# Tuning a helical minibinder against glutamate 5-kinase

The starting design is a 63-residue, three-helix minibinder that rests mainly through its first and third helices on glutamate 5-kinase from Halomonas. All structures and binding effects here are computed, not measured.

Target sequence: MGYISDKINAKLPRAFDGKLADAVHAFRFTRVEGGDIDPVTGIPTGSSVTINVTGRGPFGSYRASETDGTNILITDTRLTAVQAEVVDQDGLPIAPIVGDVITSEGVSYDVVNVSNTAGATWTLQLRNS

Starting binder: DPIDEFLDELAEILREDGYDADEFKRMYHEDVAEQAGDPGEELPDSIRLSIMLDALSVILARQ

Structure prediction before any mutation:
């Protein structure tokens, strides 16, 4: 096994199922794709699809040294997820994007930044909506 | 402590694949100390894991 991303995508979910379960929390978001509106007619140009995405990970904070009061706020939440676990209802991996709204335990967060690390993890910068 | 046990497990995976596992652990411990603020203050496990995964991300990005 040569690829670190394969090892991380295998190891983290097992830990999240077991001894680290109390440190991680489930999250979800819903995205509607398609259904674009023809600007001339006002009529949808195609079918729309609702994508229901789930994942889990630890919700943490940013260090004061990382914050600048504009791009990263001290009140922002850092969420890290395993890429292989962020999937839609069919198990298809879905990349989170800026503008997604993450819901976890009744709290909603706007995704303001997304980072991809080695194809292994997503790091989401979340801001309460 | 399950978080510290997992730190060691990740460090071994990193070391096996040629990453700087010692630097990974150093970054984790420095960040935990910084976010705790006061000496002896314990952080919740979710915060500690978040710090660990951030350190992992930084180490992976350097290679």
């Amino acid at each position: 096994m040569g690829y670190i991303s394969d090892k991380i995508n295998a190891k983290l979910p097992r830990a999240f199922d077991g001894k680290l379960a109390d440190a991680v929390h489930a999250f979800r978001f819903t995205r509607v794709e398609g259904g674009d509106i023809d600007p001339v007619t006002g009529i949808p140009t195609g079918s729309s699809v609702t994508i229901n995405v789930t994942g889990r990970g630890p919700f943490g904070s940013y260090r004061a040294s990382e914050t600048d009061g504009t791009n990263i706020l001290i009140t922002d939440t850092r969420l890290t997820a395993v890429q292989a676990e962020v999937v839609d209802q069919d198990g298809l991996p879905i990349a989170p994007i800026v503008g997604d709204v993450i819901t976890s335990e009744g709290v909603s967060y706007d995704v303001v930044n997304v980072s991809n690390t080695a194809g292994a993890t997503w790091t989401l910068q979340l801001r309460n909506s | 402590d399950p978080i510290d046990e997992f730190l060691d497990e990740l460090a071994e995976i990193l070391r096996e694949d040629g990453y700087d596992a010692d630097e990974f652990k150093r970054m984790y411990h420095e960040d935990v100390a910084e976010q705790a603020g006061d000496p002896g203050e314990e952080l919740p496990d979710s915060i500690r894991l978040s710090i660990m995964l951030d350190a992992l991300s930084v180490i992976l990005a350097r290679q």

Binder helix 1 follows a target surface that mixes hydrophobic Ile4, Leu12 and Leu20 with Lys7, Lys11 and Lys19. Helix 2 reaches target Arg63 and Ser65, while helix 3 crosses target Ala23, Pro58, Arg78 and Thr117. Every substitution is in the binder, and each variant is compared with the parent sequence, meaning the best design so far.

## 1. F6L and S57E

Relative to the parent sequence, F6L with S57E does not appreciably alter the predicted association. Binder Leu6 keeps most of the phenylalanine's packing, and Glu57 hydrogen-bonds to target Ser115 and Thr123. However, binder Glu9 loses its salt bridge to target Lys19, so gains and losses may cancel. Neither substitution is kept.

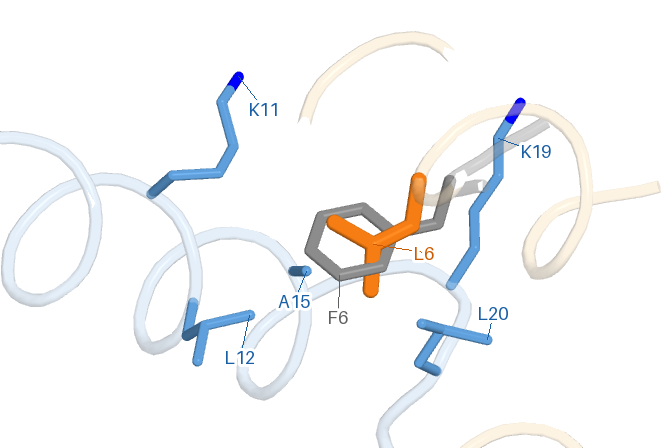
F6L beside target Leu12, Ala15 and Leu20, with the old side chain gray, the new one orange and target residues blue. Throughout, dashed lines are the polar contacts of just the one model drawn; the text counts only contacts that most of the models share.

## 2. D17N and S50P

D17N with S50P makes the modelled binder far less sticky toward the target, and both are dropped. Binder Asn17 gives up the salt bridge to target Lys7. Binder Pro50 touches target Pro58 and Gly60, but its helix neighbours Ser46 and Ile47 lose their packing. Proline lacks a backbone amide hydrogen and may distort helix 3, though it is not tested alone.

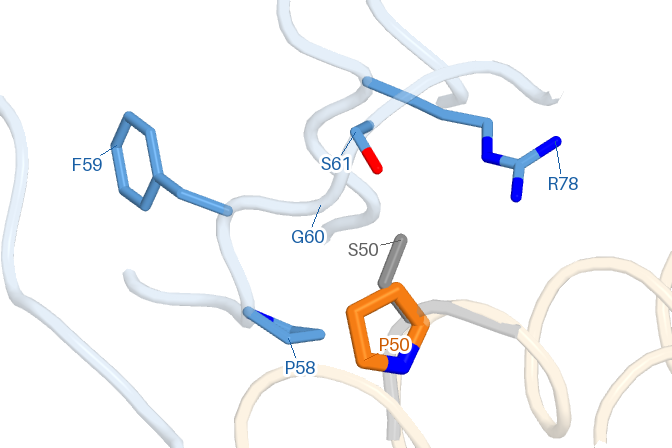
S50P with target Pro58, Gly60 and Arg78.

## 3. E9W, I13D, D17F and S50Y

Evaluating E9W, I13D, D17F and S50Y together suggests much poorer predicted binding, so the parent sequence stays. Helix 1 trades salt bridges with target Lys7 and Lys19 for aromatic packing and a bridge from Asp13 to target Lys11. Binder Tyr50 hydrogen-bonds to the backbone of target Ser61, while binder Ile47 and Asp54 lose packing. Crowding at position 50 or partial burial of the new charge could outweigh the gains.

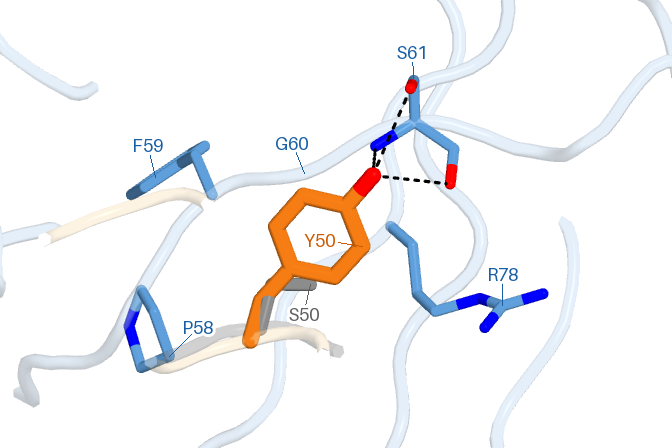
S50Y with target Pro58, Gly60 and Ser61.

## 4. F6K and E9Q

Under F6K and E9Q, predicted affinity goes down, and the pair is discarded. Binder Phe6 lies against target Lys11, Leu12, Ala15, Lys19 and Leu20, of which lysine retains only Leu20. Binder Gln9 also forfeits the bridge to target Lys19. A positive side chain probably suits this lysine-rimmed hydrophobic patch poorly.

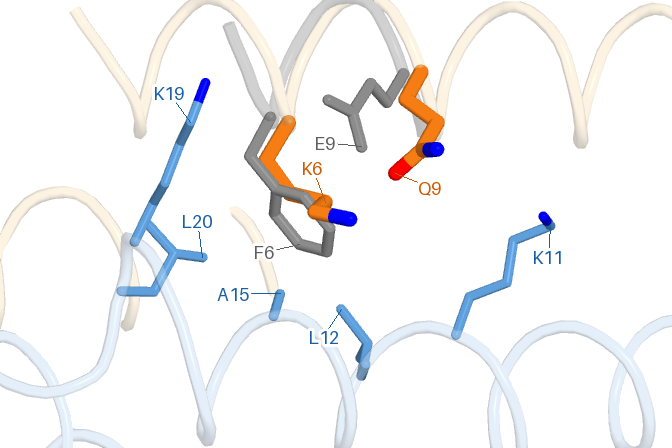
F6K and E9Q with target Lys11, Leu12, Lys19 and Leu20.

## 5. F6I

The computed change in binding for F6I is negligible, so Phe6 stays. Isoleucine reaches only target Ala15 and Leu20, but binder Ile3 and Leu10 now meet target Leu20 and Leu12, respectively. These neighbours may compensate for the smaller side chain.

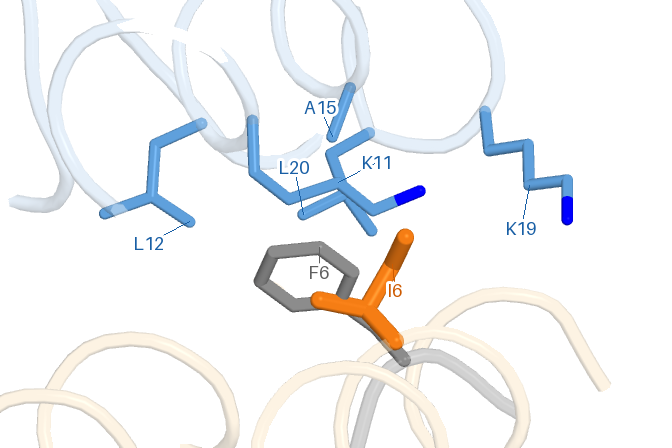
F6I with target Leu12, Ala15 and Leu20.

## 6. E9R

Should E9R be made, recognition of the target is expected to continue much as before. The salt bridge to target Lys19 disappears, and the arginine sits near the like charge of target Lys11. Tolerance of this reversal suggests that the bridge contributes little. The parent sequence keeps Glu9.

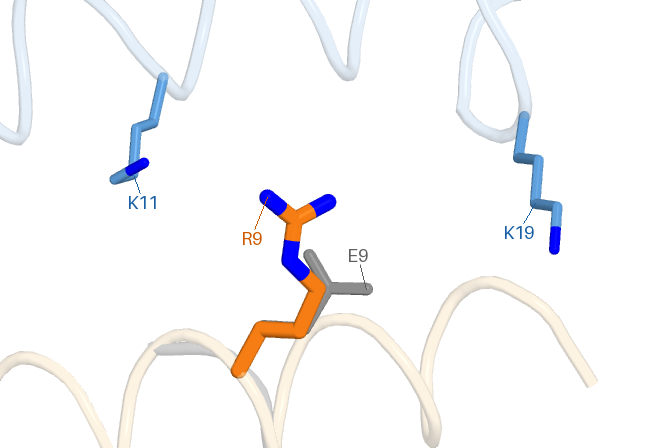
E9R with target Lys11 and Lys19.

## 7. D31Y, L49N, L53E and L60I

Compared with the parent sequence, D31Y, L49N, L53E and L60I greatly weaken the predicted association and are set aside. The variant cannot be placed reliably, so its contacts are unknown. In the parent, Leu49 and Leu53 cover target Leu12, Leu20 and Pro58, while binder Asp31 pairs with target Arg63. Making both leucines polar plausibly undermines the hydrophobic centre of the interface.

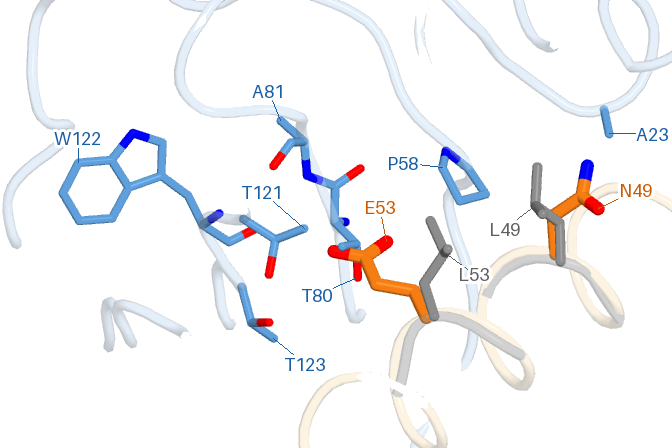
L49N and L53E, laid onto the parent's pose, near target Ala23, Pro58 and Thr80.

## 8. E9D and D17N

E9D with D17N leaves the modelled binder about as sticky as before, and neither is adopted. Binder Asp9 pairs with target Lys11 instead of Lys19. Binder Asn17 touches target Ile4 and Lys7 without a salt bridge. That tolerance points toward proline as the likelier problem in variant 2.

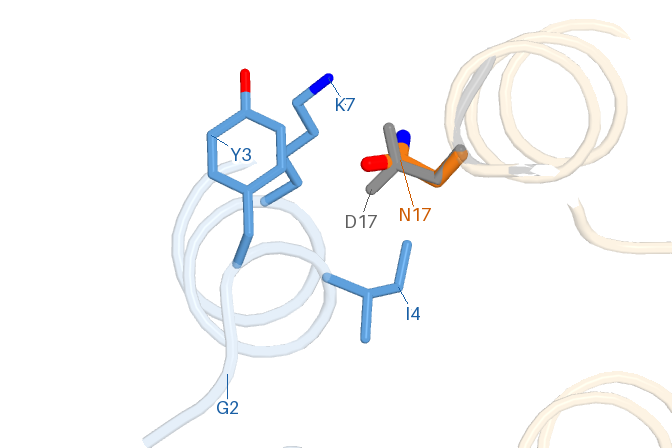
D17N with target Tyr3, Ile4 and Lys7.

## 9. E5L, F6L, E9P and D54N

Assessing E5L, F6L, E9P and D54N suggests essentially unchanged predicted binding, so the parent sequence stands. Both salt bridges to target Lys19 vanish, while binder Leu6 still covers target Leu12 and Leu20. Binder Asn54 replaces bridges to target Arg63 and Arg78 with a hydrogen bond to Arg78. Removing a negative charge near target Glu66 may offset these losses.

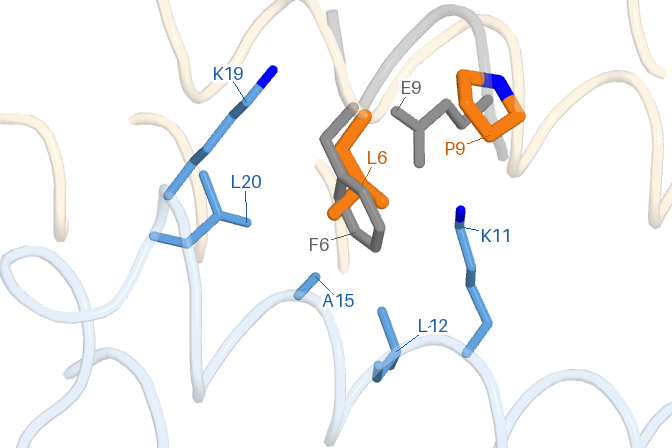
F6L and E9P with target Lys11, Leu12 and Leu20.

## 10. E5Q and L49R

With E5Q and L49R, predicted affinity falls sharply, and both are rejected. No dependable bound arrangement emerges. Since variant 9 tolerates losing binder Glu5, suspicion falls on Arg49, which would bring charge to the hydrophobic patch of target Leu20, Ala23 and Pro58.

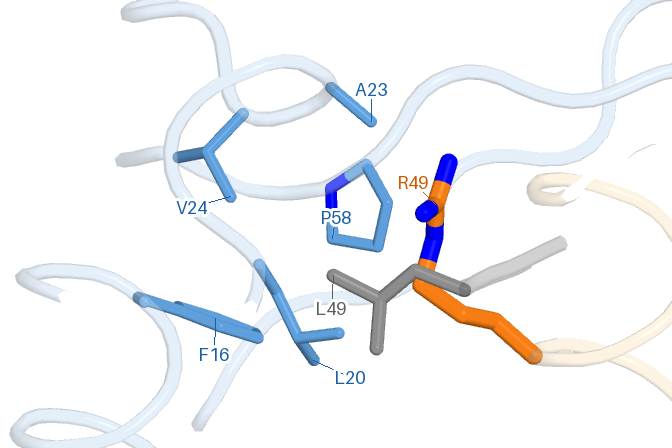
L49R with target Leu20, Ala23 and Pro58.

## 11. P2Y, F6Y, E16D and L49F

The computed effect of P2Y, F6Y, E16D and L49F is a large decrease in binding, so none is kept. Binder Tyr2 still touches target Lys19, Asp16 has no stable partner, and Glu9 loses its salt bridge. Yet binder Tyr6 hydrogen-bonds to the backbone of target Lys11 and Leu12, and binder Phe49 adds target Leu12, Phe16 and Val24 to its packing. These contacts do not explain the decline.

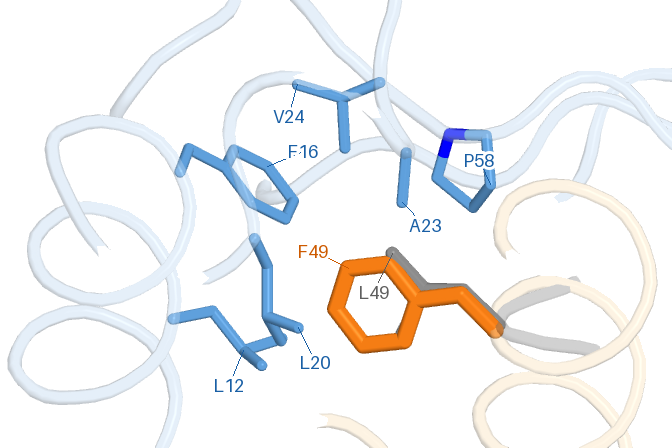
L49F with target Leu12, Phe16 and Val24.

## 12. Y19F and D45E

If Y19F and D45E are made, predicted recognition stays about level, and the parent sequence is retained. Binder Phe19 still rests on target Ile4, suggesting that the hydroxyl is dispensable. Binder Glu45 keeps contact with target Ala23 but approaches the like charge of target Asp22.

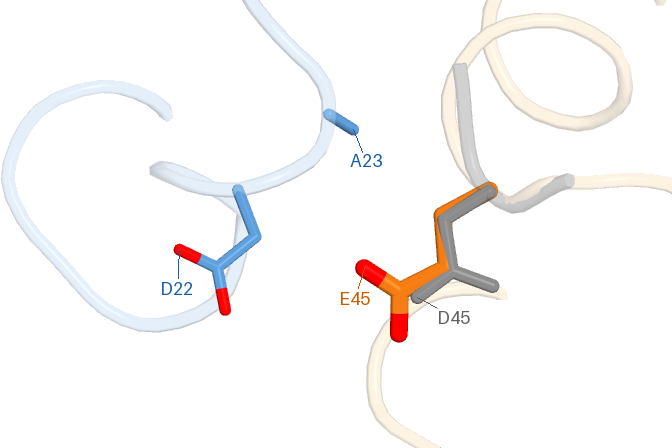
D45E with target Asp22 and Ala23.

## 13. S57R

Relative to the parent sequence, S57R strengthens the predicted association and is carried forward. Serine and arginine both lie against target Thr117, so the contacts offer no clear explanation. The longer side chain may simply cover more of that strand.

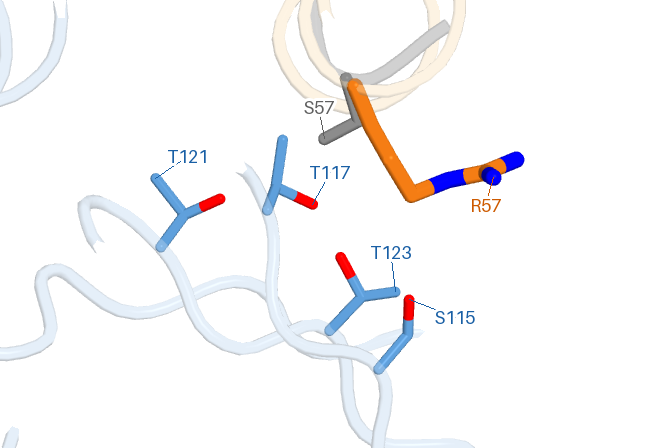
S57R with target Ser115, Thr117 and Thr123.

## 14. Q35M and I47E

Q35M with I47E renders the modelled binder stickier, and both join Arg57 in the parent sequence. Binder Met35 extends the glutamine's contact with target Arg63 to Ser61 and Tyr62. Binder Glu47 remains against target Gly60 and adds hydrogen bonds to the backbone and side chain of target Ser61. Either broader packing or polar anchoring on this loop could be responsible.

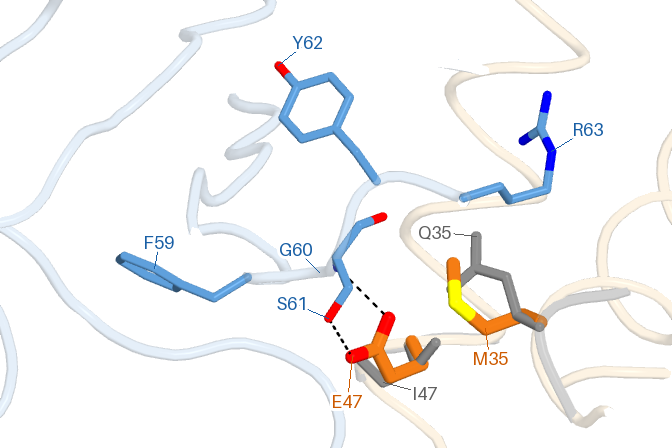
I47E and Q35M with target Gly60, Ser61, Tyr62 and Arg63.

## 15. H29R

For H29R, the computed binding change is close to none, so His29 stays. Neither side chain makes lasting contact with the target, which probably explains why this helix 2 substitution matters so little.

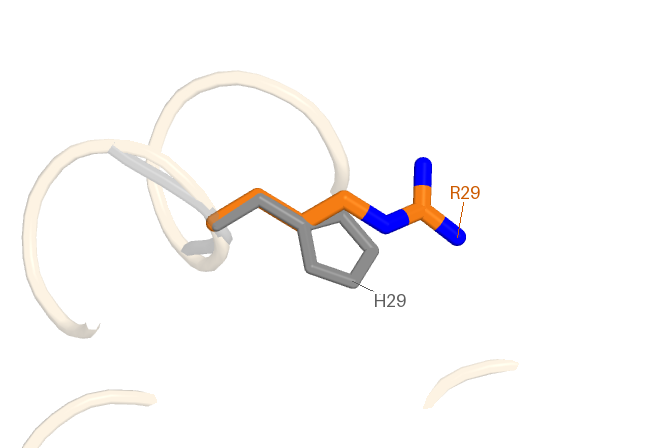
H29R, with no target residue near enough to draw.

## 16. E9D, D17A, D54N and L60I

Should E9D, D17A, D54N and L60I be made, recognition is predicted to improve, and all four enter the parent sequence. Binder Glu9, which by now bridges target Lys11 and Lys19, becomes an aspartate that keeps only Lys19. Binder Ala17 loses the bridge to target Lys7 and a backbone hydrogen bond to target Ile4, but nestles against target Tyr3 and Ile4. Binder Glu16 switches from target Lys7 to a hydrogen bond with Tyr3.

Binder Asn54 hydrogen-bonds to target Arg78 in place of a salt bridge, removing a like charge near target Glu66, and binder Ile60 preserves packing with target Ile4 and Thr117. Reduced repulsion and the Tyr3 contacts may help, but no substitution is isolated.

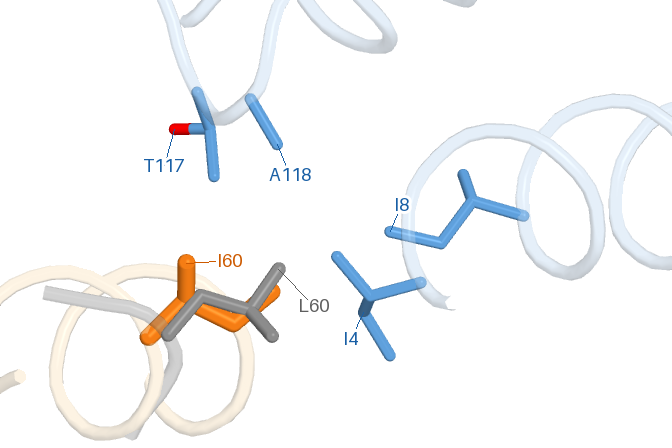
L60I with target Ile4, Ile8 and Thr117.

## 17. A17V and D31N

Against the parent sequence, A17V with D31N barely alters the predicted association, and neither is kept. Binder Val17 meets target Tyr3 and Ile4 as alanine does, although binder Glu16 returns to target Lys7. Binder Asn31 exchanges the salt bridge with target Arg63 for a hydrogen bond, which may suffice.

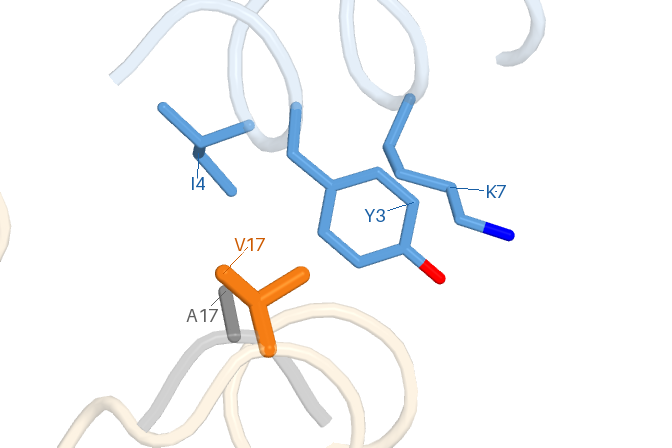
A17V with target Tyr3, Ile4 and Lys7.

## 18. L49F

L49F leaves the modelled binder roughly as sticky as before, so Leu49 stays. The ring keeps the leucine's partners and adds target Leu12, Phe16 and Val24, without evident benefit. This suggests that L49F alone does not account for variant 11, although the parent sequence now differs.

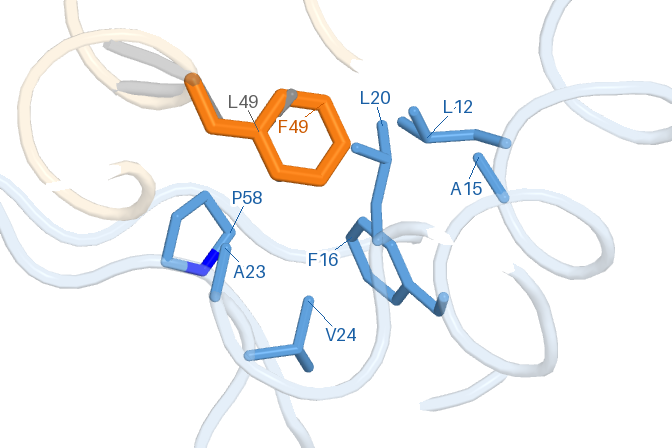
L49F with target Leu12, Phe16, Val24 and Pro58.

## What this target wants from a binder

The best design carries E9D, D17A, Q35M, I47E, D54N, S57R and L60I. It is predicted to bind far better than the start, with a confidently modelled interface.

Final binder: DPIDEFLDDLAEILREAGYDADEFKRMYHEDVAEMAGDPGEELPDSERLSIMLNALRVIIARQ

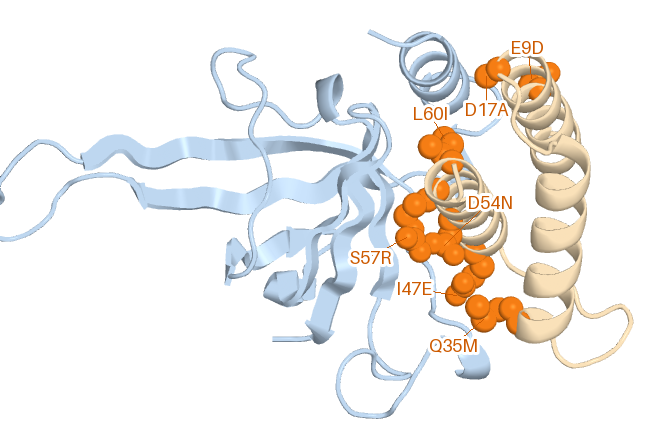
The whole complex, with the target pale blue, the binder pale orange and side chains that differ from the start as orange spheres.

The predictions favor a hydrophobic centre, with binder positions 6, 49 and 53 covering target Leu12, Leu20 and Pro58. Position 6 accepts phenylalanine, leucine or isoleucine, and position 49 accepts leucine or phenylalanine.

Around that centre, they favor binder Arg57 against target Thr117, and binder Met35 together with Glu47 to cover and hydrogen-bond to the target's Ser61 loop. A small nonpolar residue at 17 and neutral Asn54 are favored as part of a group with Asp9 and Ile60. Individual salt bridges to the target's lysines appear expendable.

The predictions argue against charged or strongly polar residues in the hydrophobic centre, and against proline or tyrosine at position 50, although these warnings all come from combined substitutions. Extra contacts alone are no assurance of stronger predicted binding.